Student: The target is a bacterial DUF1579 domain-containing protein: MPPVCKRMPNKYKPPPSGPLEHVLPRPCTSGRMSGMANEHEALAVFLGDWSASGTAYGADRQGTEWRSVHSSRWHTGDFFVVQDERANGPFDTMSFLGWDPERETYFSWSIENHGFAREYLVRRDGQVWTFSGETERATITFSADGRTQTHHWEFRPDDAWVTLCDRVATRVD

The starting minibinder is: MTKKEKQIKLKEKVKKMSGMQALSMFRLAGGNFELLERIAELAIKYKKGTLTEEEIDELIEIFEKQ

This is the structural model for those sequences.
Amino acid sequence: MPPVCKRMPNKYKPPPSGPLEHVLPRPCTSGRMSGMANEHEALAVFLGDWSASGTAYGADRQGTEWRSVHSSRWHTGDFFVVQDERANGPFDTMSFLGWDPERETYFSWSIENHGFAREYLVRRDGQVWTFSGETERATITFSADGRTQTHHWEFRPDDAWVTLCDRVATRVD
Amino acid sequence: MTKKEKQIKLKEKVKKMSGMQALSMFRLAGGNFELLERIAELAIKYKKGTLTEEEIDELIEIFEKQ
Repeated sequence: MPPVCKRMPNKYKPPPSGPLEHVLPRPCTSGRMSGMANEHEALAVFLGDWSASGTAYGADRQGTEWRSVHSSRWHTGDFFVVQDERANGPFDTMSFLGWDPERETYFSWSIENHGFAREYLVRRDGQVWTFSGETERATITFSADGRTQTHHWEFRPDDAWVTLCDRVATRVD
Repeated sequence: MTKKEKQIKLKEKVKKMSGMQALSMFRLAGGNFELLERIAELAIKYKKGTLTEEEIDELIEIFEKQ
């Protein structure tokens, strides 16, 4: 069943991406690409409803339970994933994940309910996705069956990276 | 310290801690959810520019306890 938030017309004629398909392959990379323009489709691993739990760390290395739920869906057009996250405590975060073909990189924007916004450059290597921000970074690793995400968040207050949070998200469905 | 000097000090602490993102606020709270709720209230006022001088003192003190 397609996501209900996707308001596509019936499956009559897709958008005019068909006539452009013959010009999409880059001449210099005919044998090395993982597929023609498949970078958007790789984002599908994030879709669905997830329940996460783990530990957030204070400066004294004391761990505190961190729990969250998040739900990801395609934005209209299937180019960007929209994620809504709610964590225990007063936190609501909305994120966009996308592929920028001009920069040849993934990216993410996040906004949250205390007025802060962040951008991340995102890289994928197989099942591992890395998010790099100005002062923090994360690694998200998907299990082979796609039913778990392992999250490792770090920040750099001085000269060294320290862990902010470790958690595991499990697909609700 | 004058109010201006306190405001400058607070801005540097917020910048150094990756802003007031959820994980940074959770870290500041050290597992105390009552404190986390207070930090979240102060973060909203910080972003809106409505902190009182007393609230600036309070937030600086929370940062300095790390």

All structures and binding outcomes here are predictions from modeled complexes, not measurements.

Does the K16E, R27S, L36W, A40L mutant enhance binding?

Tutor: No, it is predicted to reduce binding. In the starting design, our template, Arg27 lies against target Gly58, Ala59 and Phe155, Leu36 and Ala40 share target Pro90, and Lys16 hardly reaches the target. The mutant cannot be placed reliably, and no single substitution can be blamed.

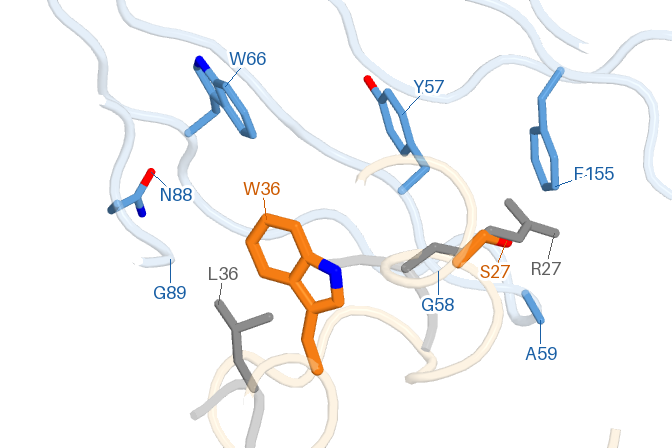
R27S and L36W near target Gly58, Trp66 and Phe155, with old side chains gray, new ones orange and target residues blue. Only one of the repeated predictions is pictured each time, with dashes for its possible hydrogen bonds; the text goes by what most predictions agree on, which may be fewer bonds.

Student: Is E54K likely to hurt the interaction?

Tutor: No, it probably stays the same. Neither glutamate nor lysine at this fourth-helix position makes lasting contact with the target, which may be why charge reversal matters little. The template stays.

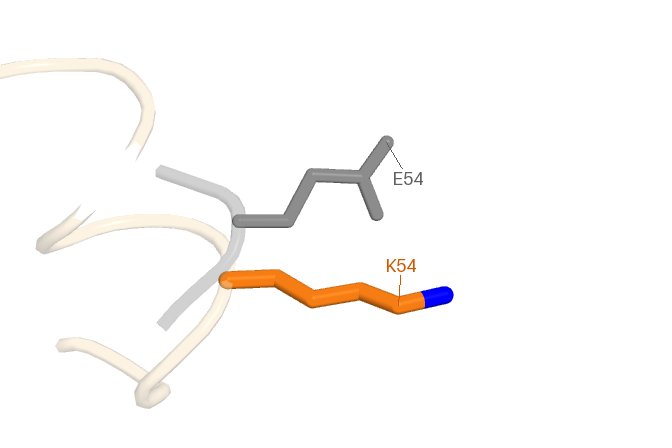
E54K, with no target residue close enough to draw.

Student: Estimate whether G19A improves, impairs or maintains binding.

Tutor: It likely impairs it. The binder's Gly19, in the loop before the second helix, only grazes target Phe116, yet alanine leaves the binding mode uncertain. The contacts don't explain this; perhaps the loop needs glycine's backbone freedom.

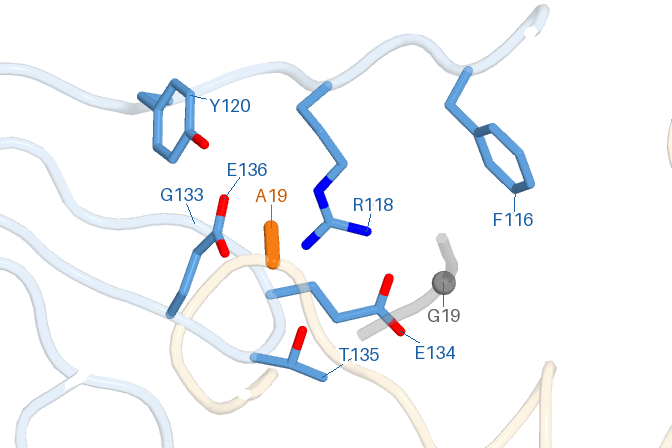
G19A laid onto the template's pose, near target Phe116, Thr135 and Glu136.

Student: Does M20E strengthen binding?

Tutor: No, weaker binding is predicted. The binder's Met20, in the same loop, rests on target Phe116, while the mutant has no dependable placement. A charged carboxylate is probably a poor replacement for a nonpolar side chain here.

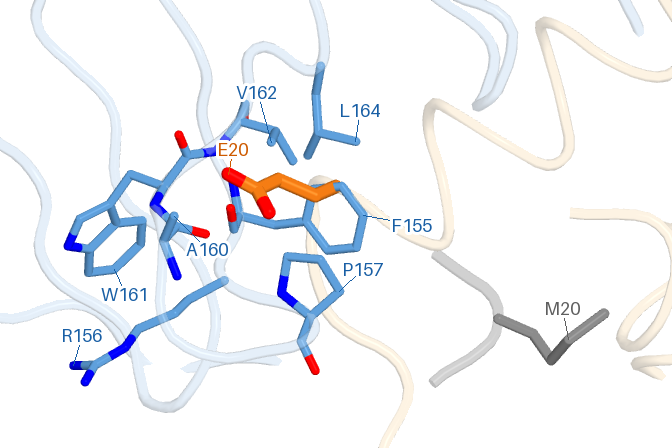
M20E laid onto the template's pose, near target Phe155, Val162 and Leu164.

Student: Would L36M with K47A harm the interaction?

Tutor: Yes, it likely hurts it. On the binder's third helix, Leu36 touches target Pro90 and Phe91, while Lys47 lies along target Gly115 and Phe116 and hydrogen-bonds to the Gly115 backbone. Alanine cannot do that, but the mutant's position is unresolved and either change could be responsible.

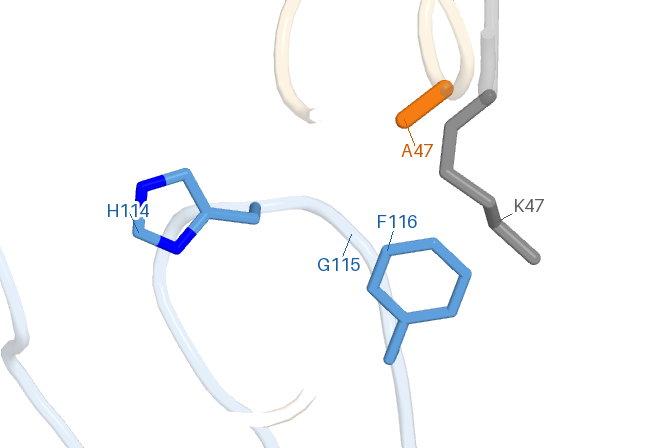
K47A beside target His114, Gly115 and Phe116.

Student: What do you expect from M25L with F26N?

Tutor: They likely impair binding. On the binder's second helix, Met25 meets target Phe91 and His114, and Phe26 covers target Ala56, Thr64 and Trp66. No convincing complex emerges for the mutant. Small, polar asparagine may suit that largely nonpolar patch badly, though leucine could contribute.

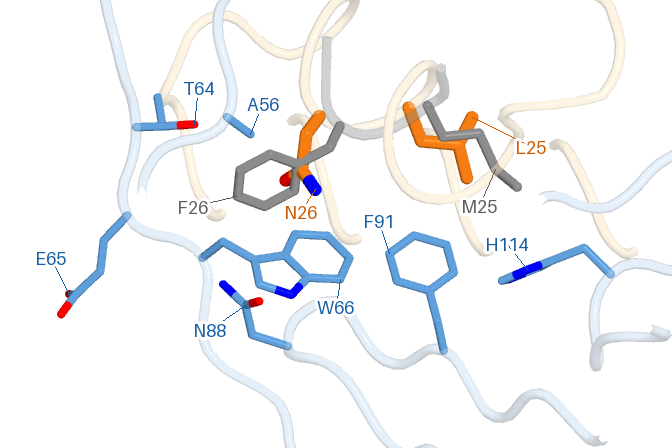
F26N and M25L near target Thr64, Trp66, Phe91 and His114.

Student: Does A43M enhance binding?

Tutor: No, predicted binding drops. The binder's Ala43, on the third helix, just brushes target His114 and Phe116. With methionine the docking becomes uncertain, possibly because a long side chain has no room there.

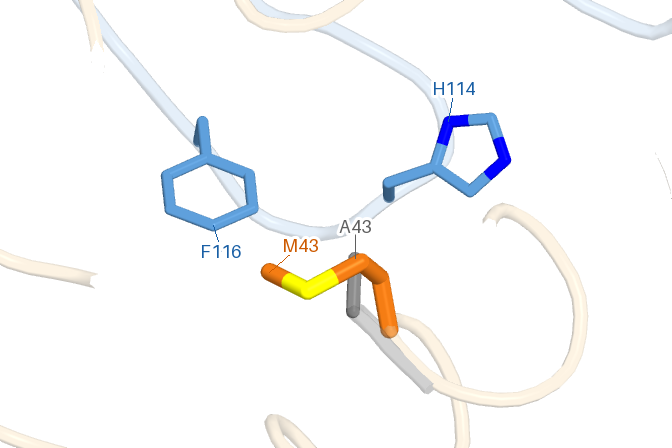
A43M beside target His114 and Phe116.

Student: Are S18P and Q21I likely to hurt?

Tutor: No, they should help. The binder's Ser18 hydrogen-bonds to target Thr135 and Glu136, and its Gln21 bonds to Glu136 and touches target Arg118. In their place, Pro18 sits against target Phe155 and Leu164, and Ile21 against target Glu112 and Phe116. The binder's Gly19 gains a backbone hydrogen bond to Thr135, while its Lys47 loses the one to Gly115.

The loop seems to settle differently, trading polar side-chain bonds for nonpolar packing. The pair shares the credit, and this mutant becomes the template.

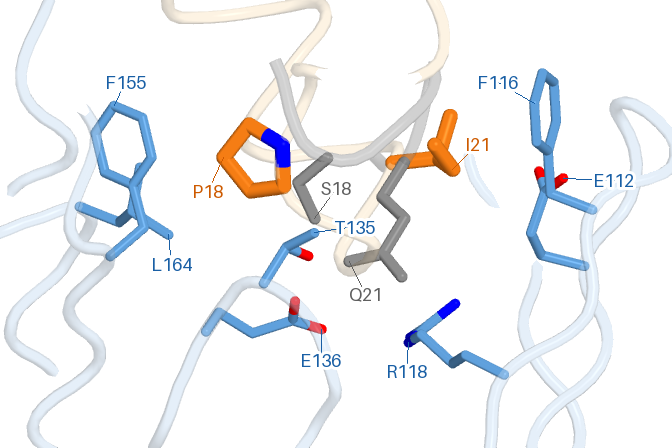
S18P and Q21I among target Glu112, Phe116, Glu136, Phe155 and Leu164.

Student: Estimate the effect of M20I.

Tutor: It likely improves binding. In the current template, Met20 touches target Trp153 and forms a backbone hydrogen bond to target Glu136. Ile20 keeps both and adds packing against target Arg118 and Glu136, although the binder's Arg27 loses a hydrogen bond to the target's Gly58 backbone. The branched side chain may fill this site more snugly. M20I is carried forward.

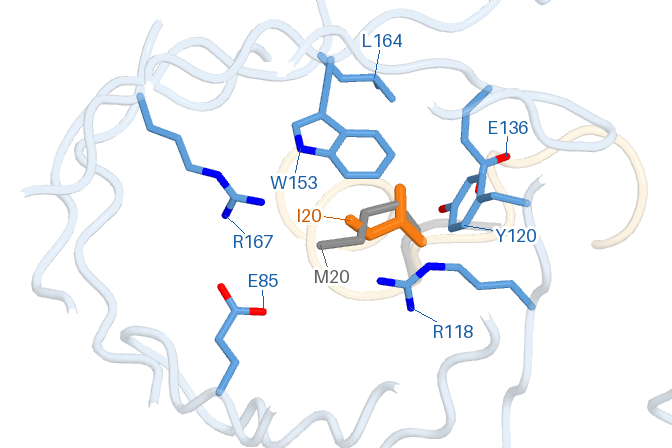
M20I among target Arg118, Glu136 and Trp153.

Student: Does the I20F, M25I, L36H, A40I mutant bind better?

Tutor: No, it is predicted to bind far worse. It alters the template's Ile20, against target Trp153, along with Met25, Leu36 and Ala40, which line target Phe91 and His114. The new contacts cannot be trusted. Crowding at 20 or 40 is plausible, but unproven.

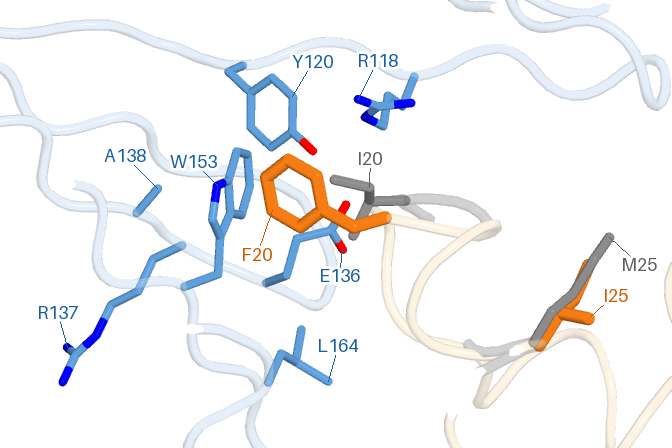
I20F and M25I laid onto the template's pose, with target Arg118, Glu136 and Trp153.

Student: Would G19D, A22Y, G30T and K47L hurt the interaction?

Tutor: Yes, probably severely. In the template, the Gly19 backbone bonds to target Thr135 and Glu136, Ala22 nestles against target Trp66 and Phe91, Lys47 lies on target Gly115 and Phe116, and Gly30 has no stable contact. The mutant finds no clear placement. Tyrosine may be too big for Ala22's spot, and losing Gly19 may again disturb the loop.

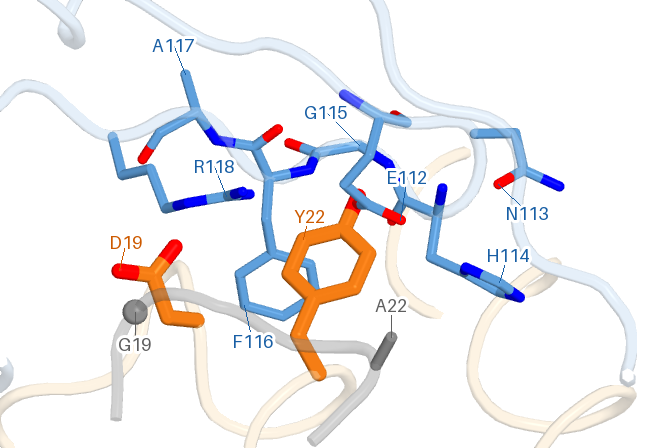
G19D and A22Y laid onto the template's pose, near target His114, Phe116 and Arg118.

Student: Does F33Q improve, impair or maintain binding?

Tutor: It likely maintains it. The binder's Phe33, on the third helix, only skims target Thr64 and Asn88, and glutamine makes no persistent contact. The binder's Leu23 also loses touch with target Trp153, without evident cost. The ring seems dispensable, but the template keeps it.

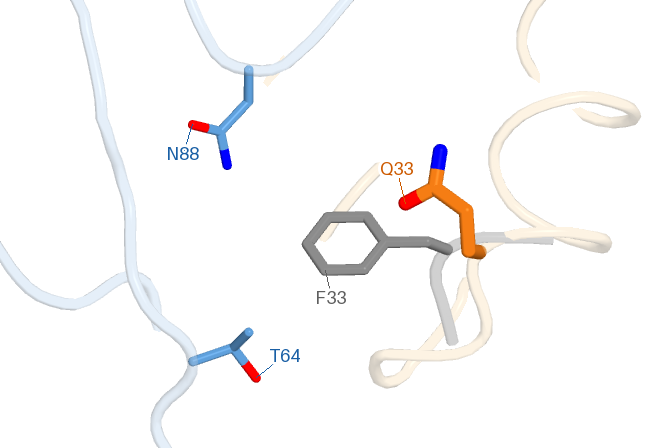
F33Q near target Thr64 and Asn88.

Student: Do K16F, F33W, L36S and A40F enhance binding?

Tutor: No, a large loss is predicted. The template's Lys16 and Phe33 are peripheral, whereas Leu36 rests on target Phe91 and Ala40 on target His114. Serine could strip away packing and phenylalanine at 40 could push the helix off, but without a reliable complex these remain guesses.

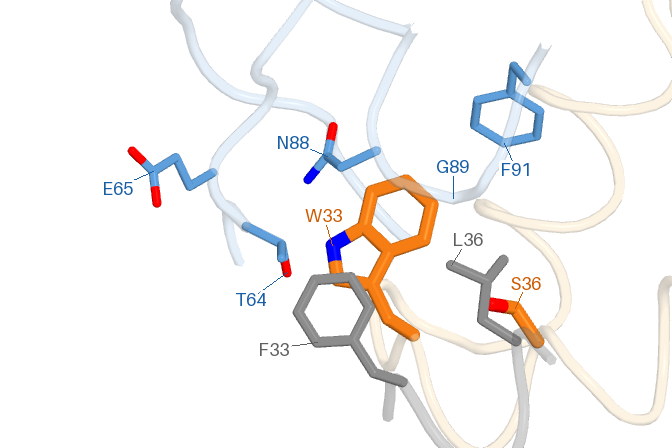
F33W and L36S near target Thr64, Asn88 and Phe91.

Student: Is A40G likely to hurt?

Tutor: No, it should help. The binder's Gly40 touches target His114 more lightly than alanine does, but its Ala43, a helical turn away, now presses on that histidine. Removing the methyl group may let the helix sit closer, consistent with the poor predictions for mutants that include larger residues here. This is the new template.

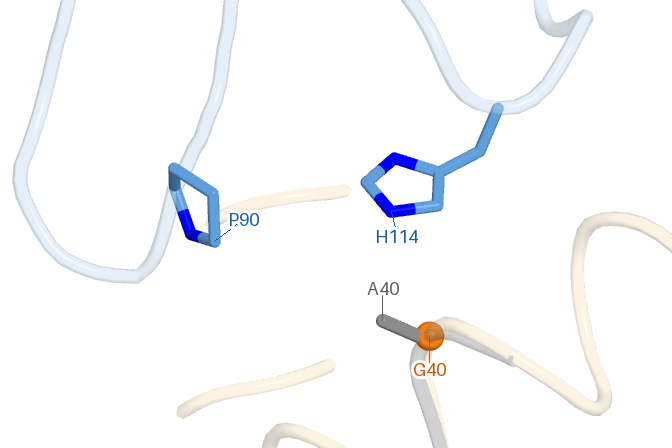
A40G near target Pro90 and His114.

Student: Estimate the effect of I20G, A22S, M25L and G40A.

Tutor: They likely impair binding greatly. Glycine removes the binder's Ile20 side chain from target Arg118 and Trp153, serine brings a hydroxyl toward target Trp66 and Phe91, leucine reshapes the contact with target Phe91 and His114, and G40A undoes the last gain. The binding mode is unresolved, so their shares are unknown.

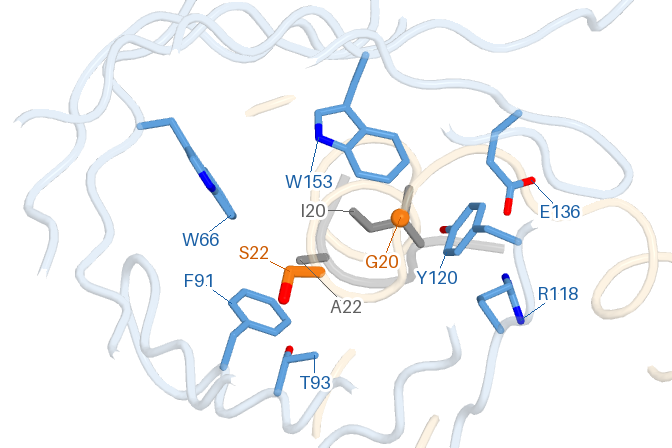
I20G and A22S near target Trp66, Phe91, Arg118 and Trp153.

Student: Does the K16Y, S24G, M25F, F26M mutant enhance binding?

Tutor: Yes, it is predicted to. The binder's Phe25 keeps methionine's partners, target Phe91 and His114, now meeting their rings with its own. Met26 retains target Ala56, Thr64, Trp66 and Phe91 but lets go of Asn88. Tyr16 grazes target Phe155, where lysine had no steady partner, and position 24 stays out of contact.

Elsewhere, the binder's Val14 reaches target Phe116 and its Gly31 backbone bonds to target Thr64, while Ala43 loses its packing on His114. Swapping ring and flexible chain may improve the fit, but no substitution is isolated. All four enter the template.

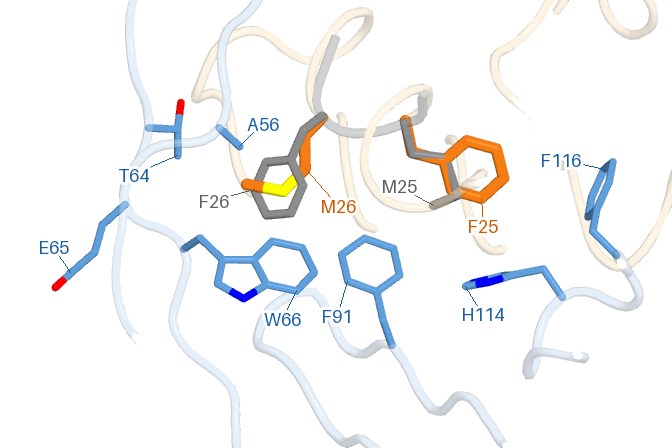
F26M and M25F among target Thr64, Trp66, Phe91 and His114.

Student: Would R27S alone hurt the interaction?

Tutor: Yes, a steep drop is expected. The binder's Arg27 stretches across target Gly58, Ala59 and Phe155. Serine still touches Gly58 and hydrogen-bonds to the Ala59 backbone, but no longer reaches Phe155. The binder also loses Ile20's contact with target Arg118, Met26's with target Phe91 and Gly31's bond to target Thr64. Arginine's long side chain may steady the whole interface.

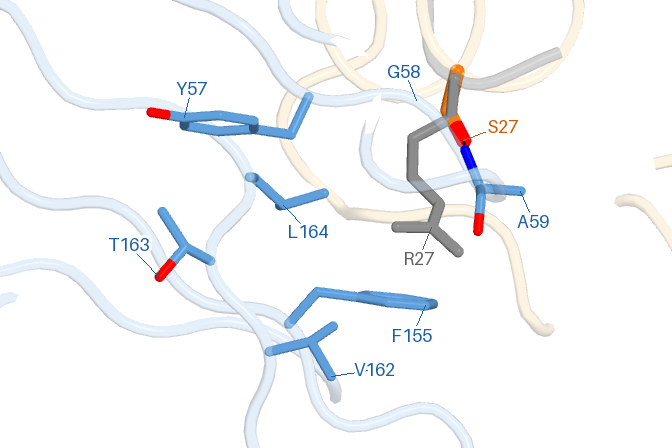
R27S near target Gly58, Ala59 and Phe155.

Student: What is your estimate for A22G with R27N?

Tutor: They likely impair binding sharply. The binder's Gly22 retains little of alanine's contact with target Trp66 and Phe91. Asn27 keeps arginine's partners and adds target Leu164, plus hydrogen bonds to the target's Tyr57 and Ala59 backbones. Yet the binder's Ile20 and Gly31 lose their backbone bonds, and Met26 leaves Phe91. Local gains apparently fail to offset loosening elsewhere, though either substitution could be the cause.

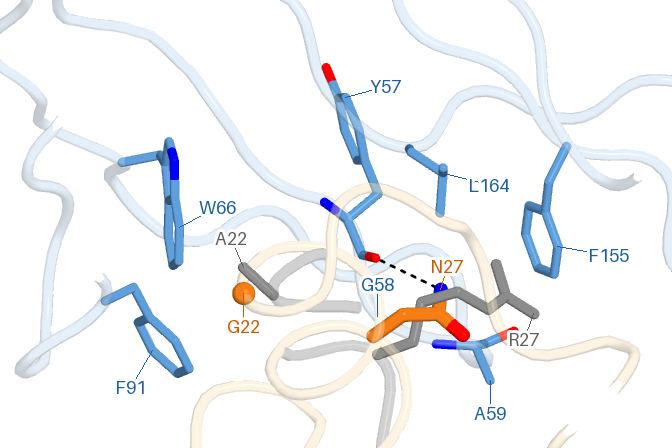
R27N and A22G near target Tyr57, Ala59, Trp66, Phe91 and Phe155.

Student: Which design comes out best?

Tutor: The template carrying K16Y, S18P, M20I, Q21I, S24G, M25F, F26M and A40G, with a confidently modeled interface and far better predicted binding than the start: MTKKEKQIKLKEKVKYMPGIIALGFMRLAGGNFELLERIGELAIKYKKGTLTEEEIDELIEIFEKQ

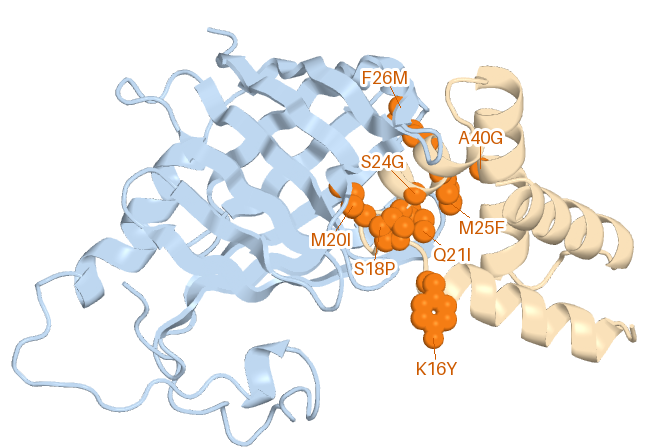
The final complex, with the target pale blue, the binder pale orange and side chains that differ from the start as orange spheres.

Student: What does this target want from a binder?

Tutor: The predictions favor nonpolar packing from the binder's second helix and the loop before it. That means Pro18 on target Phe155 and Leu164, branched Ile20 on Arg118 and Trp153, Ile21 on Phe116, and small Ala22 against Trp66 and Phe91. The binder's Leu23, never varied, meets target Trp66, Trp153, Leu164 and Cys165, while Phe25 and Met26, supported only as part of a group, cover Phe91, His114 and Trp66.

They also favor keeping the binder's Gly19, whose backbone bonds to target Glu136, and its long Arg27. On the third helix, Gly40 is preferred, with Leu36, Ile44 and Lys47 contacting target Phe91, His114 and Gly115 respectively. Binder positions 33 and 54 tolerate the changes tried.

The predictions argue against a negative charge at 20, a short side chain at 27, and added bulk at 19, 40 or 43. A new hydrogen bond seems a poor bargain when the surrounding packing loosens.